The binder covers a largely helical surface of an SKP1-like protein from asterids. Aromatic and aliphatic side chains make up much of this patch, with polar and charged residues among them. The binder is an 87-residue minibinder that meets it with its first and third helices.

Target sequence: MITLKSSDNEIFEVEKVVAIESQKIKQMIEDDWTKTTIPLSDIPSKILVKVIEYCKKHVESSKAGVANKDVEDDLKSFDAHFLKVHDTTLFHLVFAANYLNIKSLLDLTLKQAAEILRRRRLEEFREIYEHLE

Starting binder: RRAFVRALIEIFRKLVERLPEELGVPPSEEIRRIAREFSERMRSRSENNEDDRPDMMQEFFEALVEVVDILEEEARRRRRRRRRRDR

Here is the predicted structure of the unmutated complex.
């Protein structure tokens, strides 16, 4: 089990196999294998919850075998639902995925971010950037 | 604070690299120039202690909107050329 600490000091216990979906966390563990708590000072707890949810689902799907059509369809449905968030949350997830170096999450959220950018006028972004930490 | 500036620059670059593919157009030197200039402005803000987060986020989105506008205009030009050449 790996202990993650959010920027607002909330504690999350995750399996190591889930945590190392993040190449950043994997590197931090490899750099100091005695480390029991990994501080994530730039990721608020409500964003970290969603990142963990994503990583857990993708680890579970990988174990079940991606070639299974039922598993593949379930994962596609999960990813589509996962993206149904407020635009501010979406950009928080982009920043979190980039910091944590989770390539699949970054690819997923960048694709949605591109759609948001096509849709919104510049003036509409004020609400987003005023709420990004 | 420098972690925030680095993240802005990294995410901007990744979006500029991905947006042409998502919009179905080739990348251009103009959008690469915008990415370089954005990076230079953000680094300059950090060095001069002008790294107010709302201002940097405003510049981030302003530059991204400019990139999208350039790419969407190119996409429209390519659609018009394809229609005229449709065989």
């Amino acid at each position: 089990m790996i202990t993650l600490k959010s920027s607002d000091n909330e504690i999350f216990e995750v399996e190591k196999v889930v945590a190392i979906e993040s190449q950043k966390i994997k590197q931090m563990i490899e750099d100091d294998w005695t480390k029991t708590t990994i501080p994530l000072s730039d990721i608020p707890s409500k964003i970290l919850v969603k990142v963990i949810e994503y990583c857990k689902k993708h680890v579970e799907s990988s174990k079940a075998g991606v070639a299974n059509k039922d598993v593949e369809d379930d994962l596609k449905s999960f990813d589509a639902h996962f993206l149904k968030v407020h635009d501010t949350t979406l950009f928080h997830l982009v920043f979190a995925a980039n910091y944590l170096n989770i390539k699949s999450l970054l690819d997923l959220t960048l694709k949605q971010a591109a759609e948001i950018l096509r849709r919104r006028r510049l003036e509409e972004f004020r609400e987003i950037y005023e709420h990004l930490e | 604070r420098r972690a925030f500036v680095r993240a802005l620059i990294e995410i901007f670059r990744k979006l500029v690299e991905r947006l042409p593919e998502e919009l179905g157009v080739p990348p251009s030197e103009e959008i690469r120039r915008i990415a370089r200039e954005f990076s230079e402005r953000m680094r300059s803000r950090s060095e001069n202690n002008e790294d107010d987060r709302p201002d940097m986020m405003q510049e981030f989105f302003e530059a991204l909107v400019e990139v999208v506008d350039i790419l969407e205009e190119e996409a429209r030009r390519r659609r018009r050329r394809r229609r005229r050449r449709d065989r």

The structures and binding effects described here all come from computational prediction, with no laboratory measurement behind them. Each trial mutates the baseline, meaning the best design so far, and is compared with it.

## Trial 1: L64F

L64F, in helix 3, ranks far lower than the baseline. Leu64 packs against the target's Leu117, and phenylalanine reaches Ala114 as well. Other contacts form, but helix 1 of the binder loses those from Leu8 to Phe95, Arg18 to Leu110 and Leu19 to Ala114. The larger ring probably unsettles the neighbouring helix.

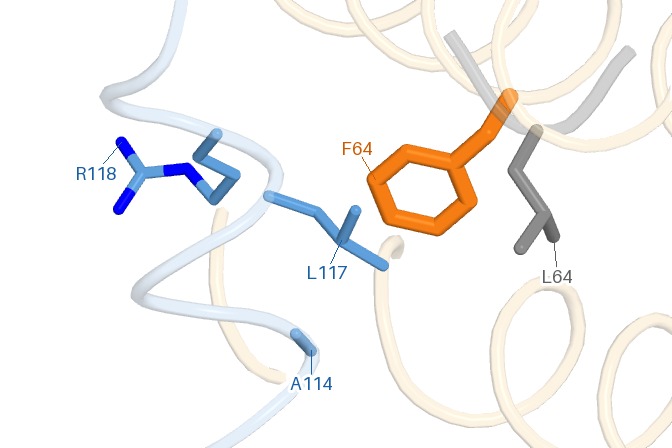
L64F beside the target's Ala114, Leu117 and Arg118, with the old side chain gray, the new one orange and target residues blue. Each close-up shows one of several predicted models, with close polar atoms joined by dashes; the text follows the consensus of the predictions, so the two can differ.

## Trial 2: F4P, A7S, L15Y, E22D

With F4P, A7S, L15Y and E22D together in helix 1, predicted affinity decreases sharply. Phe4 only grazes the target, but Ala7 rests on its Phe95, Leu15 on Leu110, and Glu22 on Lys111 and Ala114. The variant has no reliable placement. Proline may disrupt the helix or tyrosine may crowd the interface, but the causes cannot be separated.

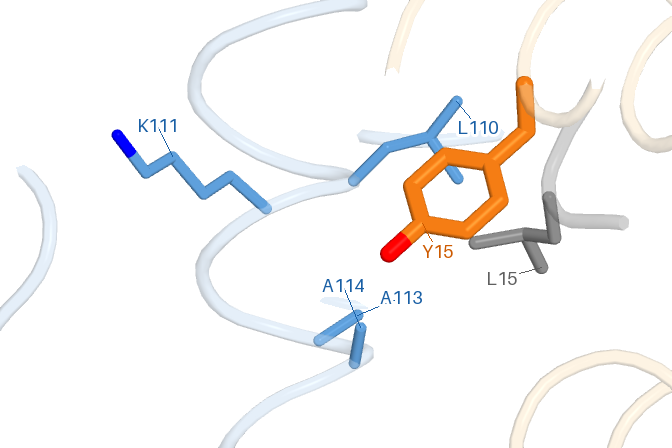
L15Y near the target's Leu110, Lys111, Ala113 and Ala114.

## Trial 3: F4I

F4I is predicted to be tolerated, ranking level with the baseline, which stays. Near the start of helix 1, Phe4 brushes the target's Glu133, whereas isoleucine brushes Phe95. Neither packs firmly, which probably explains why the aromatic ring is dispensable.

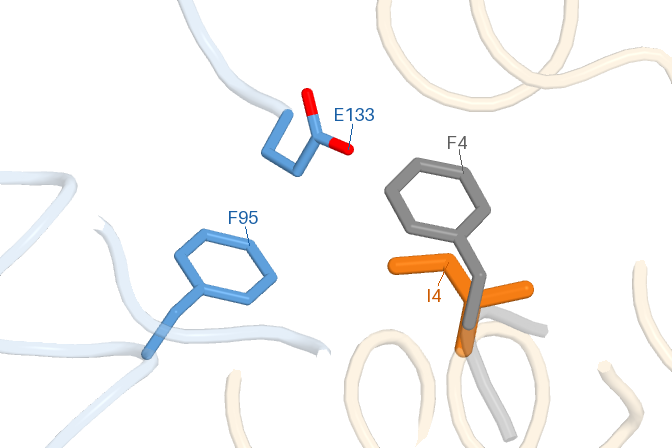
F4I with the target's Phe95 and Glu133.

## Trial 4: E62K

E62K leaves the ranking about the same and is not kept. Glutamate and lysine at this helix 3 position both pack against the target's Leu122. The contact presumably uses the carbon stem they share, so the terminal charge matters little.

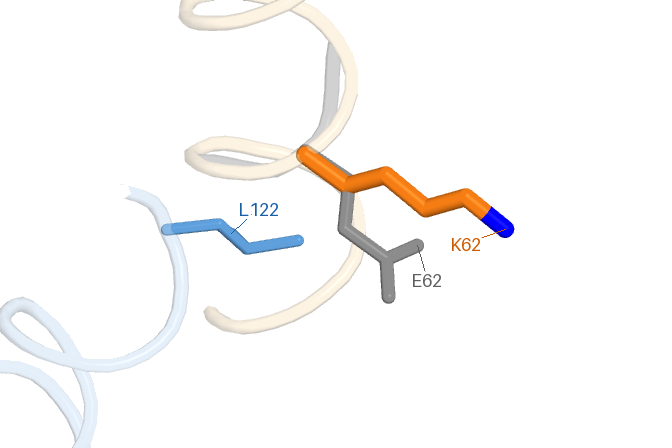
E62K next to the target's Leu122.

## Trial 5: L15V

L15V scores far below the baseline. Leu15, in helix 1, makes a hydrophobic contact with the target's Leu110, and with valine the complex can no longer be modelled confidently. Valine is also nonpolar, but it is shorter and branches nearer the backbone, so leucine's reach and shape appear to matter.

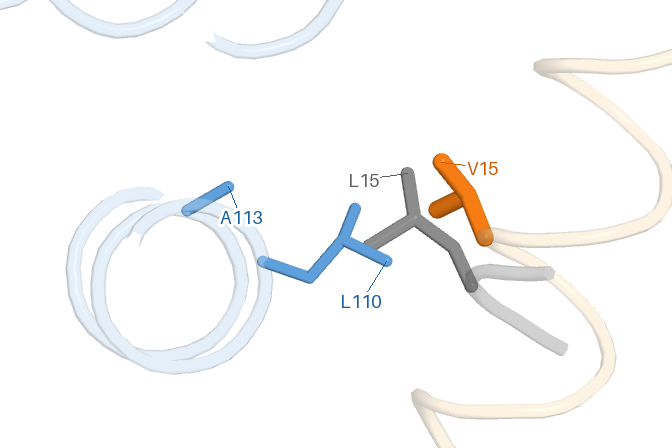
L15V with the target's Leu110 and Ala113.

## Trial 6: E22V

The modelled interaction gets weaker with E22V. Glu22, in helix 1, lies against the target's Lys111 and Ala114, while valine touches only Lys111. Farther away, the binder's Ala7, Leu8 and Met57 all lose contact with Phe95. Removing a flexible, acidic side chain near a lysine may alter how the whole binder sits.

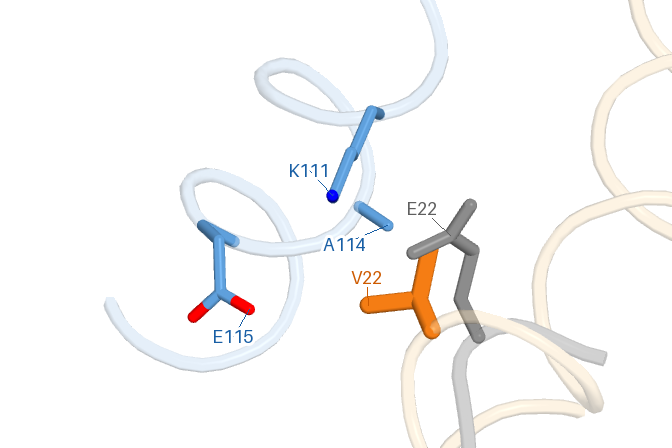
E22V with the target's Lys111, Ala114 and Glu115.

## Trial 7: R53N

R53N makes no appreciable difference to the ranking, and the baseline stands. Arg53, in helix 3, packs against Glu133 at the end of the target chain, which the shorter asparagine scarcely reaches. This peripheral contact seems to contribute little, despite pairing opposite charges.

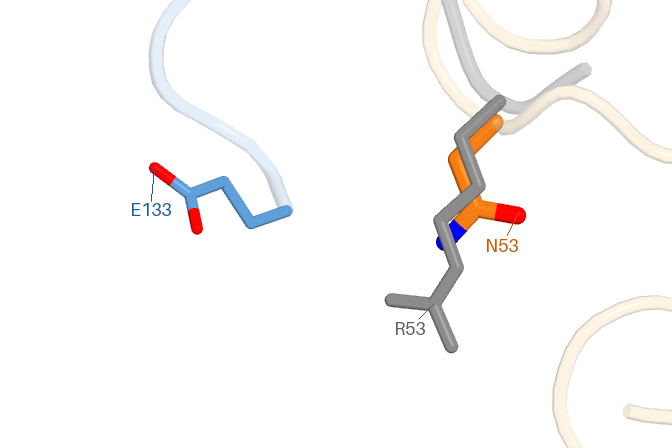
R53N near the target's Glu133.

## Trial 8: E10K

E10K scores on a par with the baseline and is not adopted. Glu10, in helix 1, hydrogen-bonds to the target's Asn98. Lysine also bonds to Asn98 and packs against it, while the binder's Lys14 loses its own bond there. An amide can both donate and accept hydrogen bonds, which may be why either charge serves.

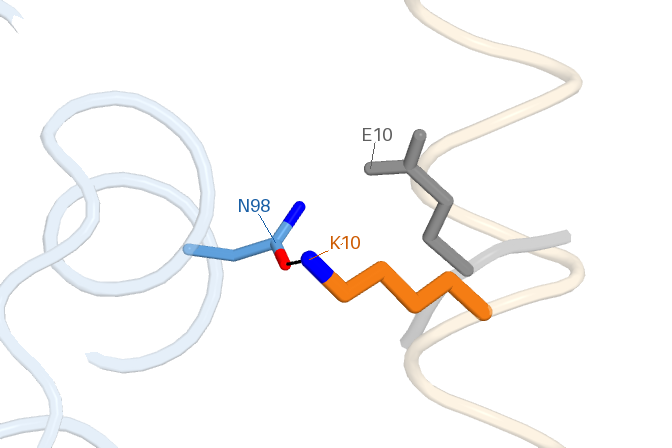
E10K beside the target's Asn98.

## Trial 9: I11V

Predicted affinity increases with I11V, and this variant becomes the baseline. In helix 1, valine packs against the same target residues as isoleucine: Val94, Phe95 and Asn98. The binder's Phe60 now reaches Phe95 too, while Arg18 stops packing on Leu110. Removing a methyl group may let both helices settle more comfortably around Phe95.

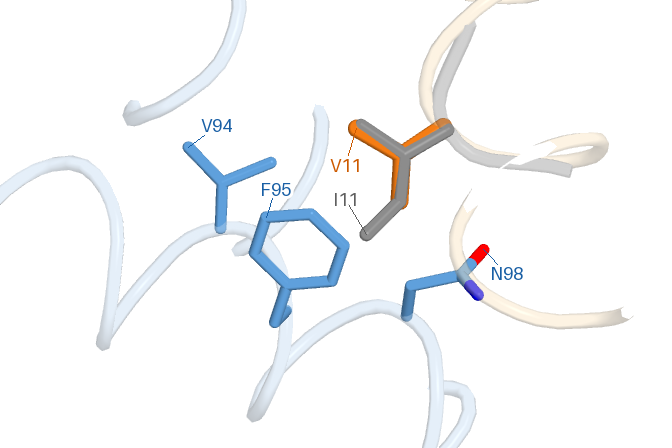
I11V with the target's Val94, Phe95 and Asn98.

## Trial 10: L8I, Q58F, F60R, E72R

The combination of L8I, Q58F, F60R and E72R is predicted to be severely damaging. In the baseline, Leu8 and Phe60 pack on the target's Phe95, Gln58 lies against Tyr129, and Glu72 grazes Arg118. No dependable complex emerges for the variant. Placing a charge beside Phe95 through F60R is a plausible cause, though it is not tested alone.

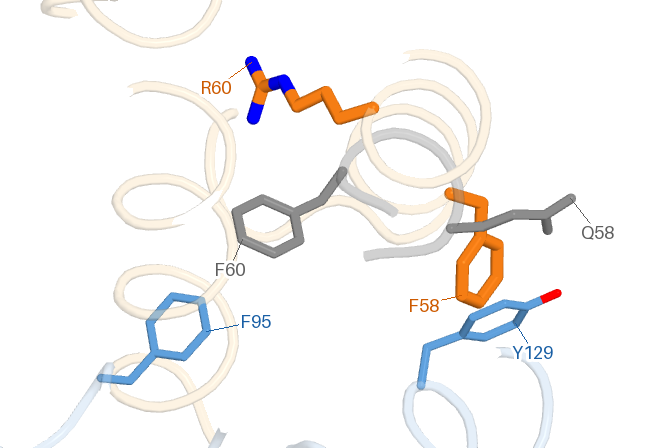
Q58F and F60R laid onto the earlier design's pose, with the target's Phe95 and Tyr129.

## Trial 11: L19R, R53L, Q58N, E62R

Together, L19R, R53L, Q58N and E62R rank far lower. Leu19 sits on the target's Ala114 and Leu117, Arg53 skims Glu133, Gln58 meets Tyr129, and Glu62 meets Leu122. The variant's position on the target is too uncertain to give contacts. Positions 53 and 62 accepted other changes earlier, so suspicion falls on arginine entering Leu19's nonpolar surroundings, although Q58N may also contribute.

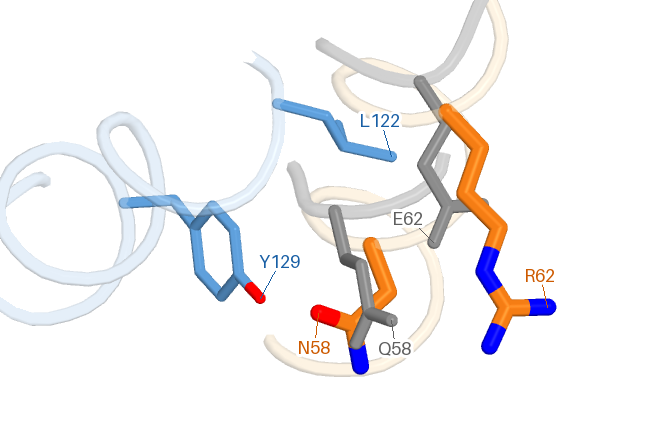
Q58N and E62R laid onto the earlier design's pose, with the target's Leu122 and Tyr129.

## Trial 12: E22R

E22R makes the modelled interaction much weaker. In this baseline Glu22 packs on the target's Ala114, whereas arginine lies against Lys111, bringing positive charges together. New contacts from the binder's Leu15 to Leu117 and Arg18 to Leu110 do not compensate. Repulsion is a likely cause, and the loss with neutral valine suggests that glutamate itself is useful here.

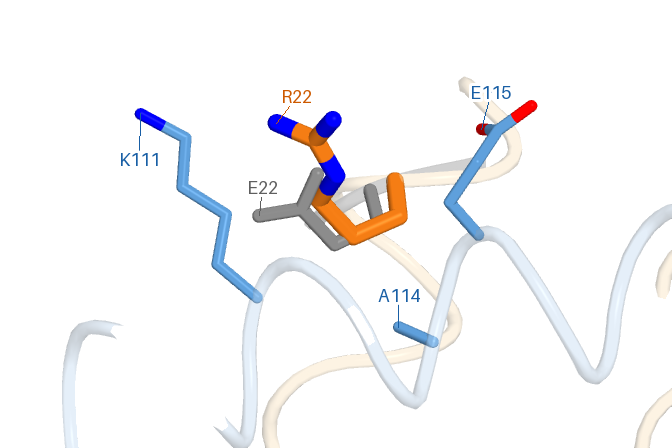
E22R with the target's Lys111, Ala114 and Glu115.

## Trial 13: E10L, R18Y, Q58Y, E62R

A variant carrying E10L, R18Y, Q58Y and E62R scores far below the baseline. Leu10 cannot keep glutamate's hydrogen bond to the target's Asn98, and the binder's Lys14 loses its bond there too. Arg18 forms a salt bridge with Asp107 and a hydrogen bond to its backbone, which tyrosine trades for packing on Leu110 and Lys111. Tyr58 adds Leu122 to the existing Tyr129 contact, and Arg62 stays on Leu122. The added packing may not repay the lost polar bonds, but no single mutation can be blamed.

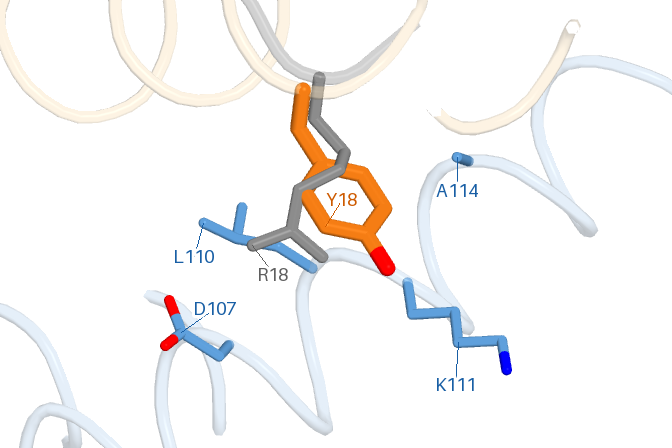
R18Y with the target's Asp107, Leu110, Lys111 and Ala114.

## Trial 14: R78Q

R78Q is predicted to be neutral and is not carried forward. Neither side chain, far along helix 3, makes a lasting contact with the target. A salt bridge appears between the binder's Glu72 and the target's Arg118, without any clear benefit.

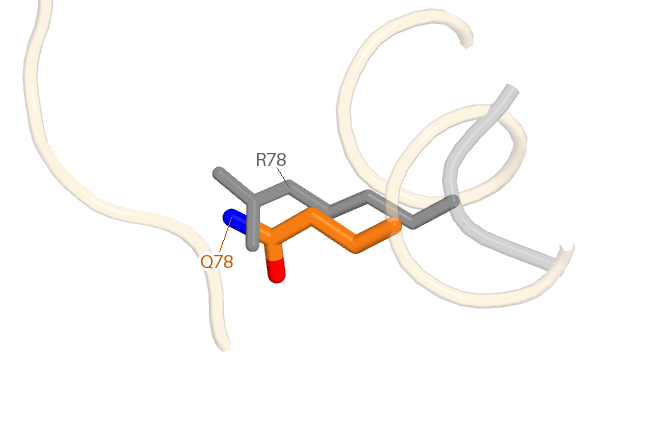
R78Q, with no target residue close enough to be drawn.

## Trial 15: L15K

Predicted affinity decreases steeply with L15K. The baseline packs Leu15 against the target's Leu110, but the lysine variant yields no trustworthy pose. Burying a charge there would be costly. Taken with the valine result, this suggests a site that needs both hydrophobicity and a close fit.

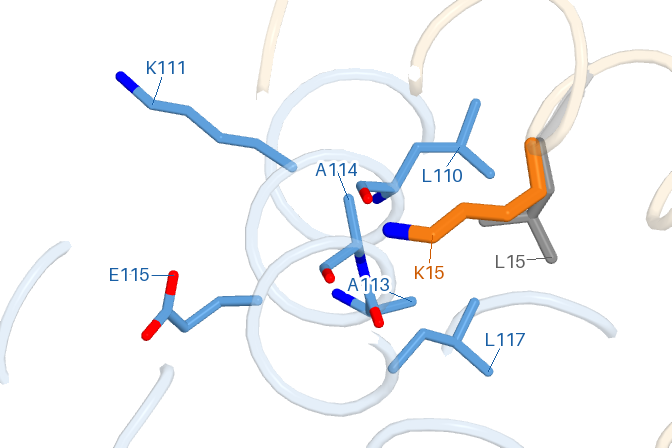
L15K laid onto the earlier design's pose, with the target's Leu110, Lys111, Ala113, Ala114, Glu115 and Leu117.

## Trial 16: R18A, L23F, P54R, V65F

The set R18A, L23F, P54R and V65F ranks higher and becomes the baseline. In helix 3, Val65 touches the target's Leu122 and Phe125, and phenylalanine extends this to Leu117, Arg120 and Arg121. Phe23 packs on Arg118 as leucine did, and position 54 has no stable contact before or after. Ala18 gives up the bonds to Asp107 and only grazes Ala114, while the binder's Glu22 gains packing on Glu115 and Arg118.

Phe65 filling spare room is an attractive explanation, but its effect is not isolated. The result does show that this design can do without Arg18's salt bridge.

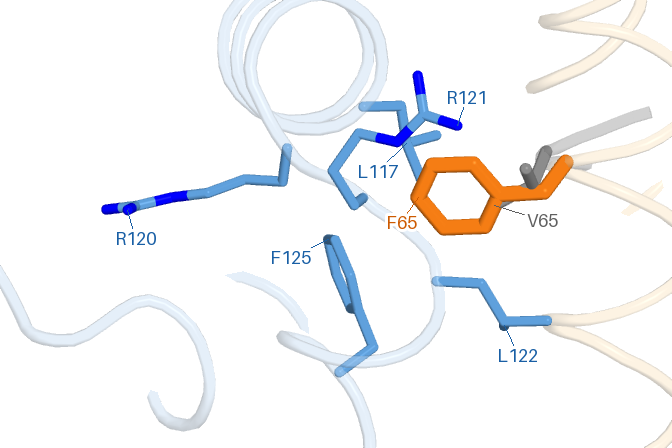
V65F with the target's Leu117, Arg120, Arg121, Leu122 and Phe125.

## Trial 17: K14R, E29P, R32D, E59P

K14R, E29P, R32D and E59P together rank lower. Like Lys14, Arg14 packs on the target's Leu106 and Leu110, but it exchanges the Asn98 hydrogen bond for a salt bridge with Asp107 and approaches the positive Lys103. The other positions, in helices 2 and 3, make no steady target contact. The prolines could still distort those helices, which would fit the binder's Glu62 losing Leu122, though the cause remains unresolved.

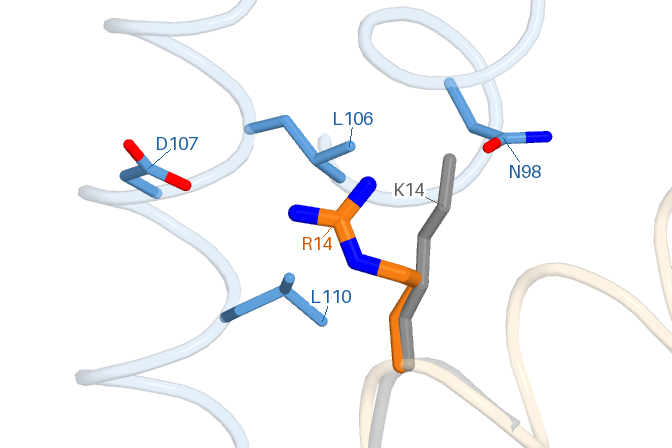
K14R with the target's Asn98, Leu106, Asp107 and Leu110.

## The final design

The best design comes from trial 16 and carries I11V, R18A, L23F, P54R and V65F. It ranks far higher than the starting binder, and its interface is predicted with confidence.

Final binder: RRAFVRALIEVFRKLVEALPEEFGVPPSEEIRRIAREFSERMRSRSENNEDDRRDMMQEFFEALFEVVDILEEEARRRRRRRRRRDR

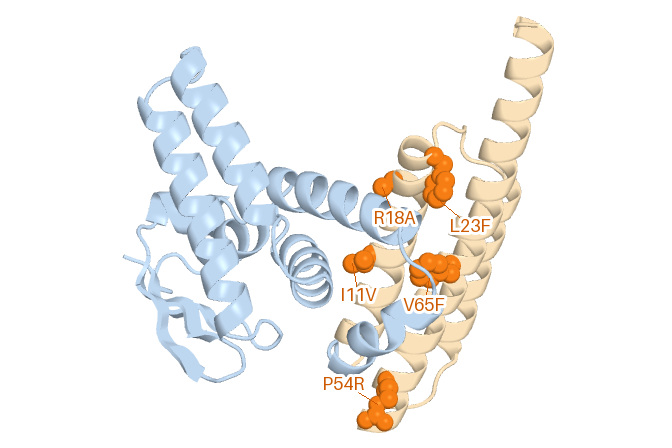
The whole final complex, with the target pale blue, the binder pale orange and side chains that differ from the start as orange spheres.

## What this target wants

The predictions favor a closely fitted hydrophobic interface. The target's Phe95 is surrounded by the binder's Ala7, Leu8, Val11 and Phe60, with valine preferred to isoleucine at position 11. Leu15 suits the target's Leu110, and Leu19 covers Ala114 and Leu117. On helix 3, Phe61 spans the target's Phe91, Phe125, Ile128, Tyr129 and Leu132. Leucine is favored over phenylalanine at position 64, whereas the best design accommodates phenylalanine at 65 and 23.

Among polar positions, the predictions favor glutamate at 22, which finally forms a salt bridge with the target's Arg118, and support keeping a hydrogen-bond partner for Asn98 at position 10 or 14. Positions 4, 53, 62 and 78 each tolerate the single substitution tried.

The clearest things to avoid are shortening or charging Leu15, enlarging Leu64, and placing valine or a positive charge at position 22. Combined mutations also caution, less conclusively, against arginine at 19 or 60 and proline within the helices.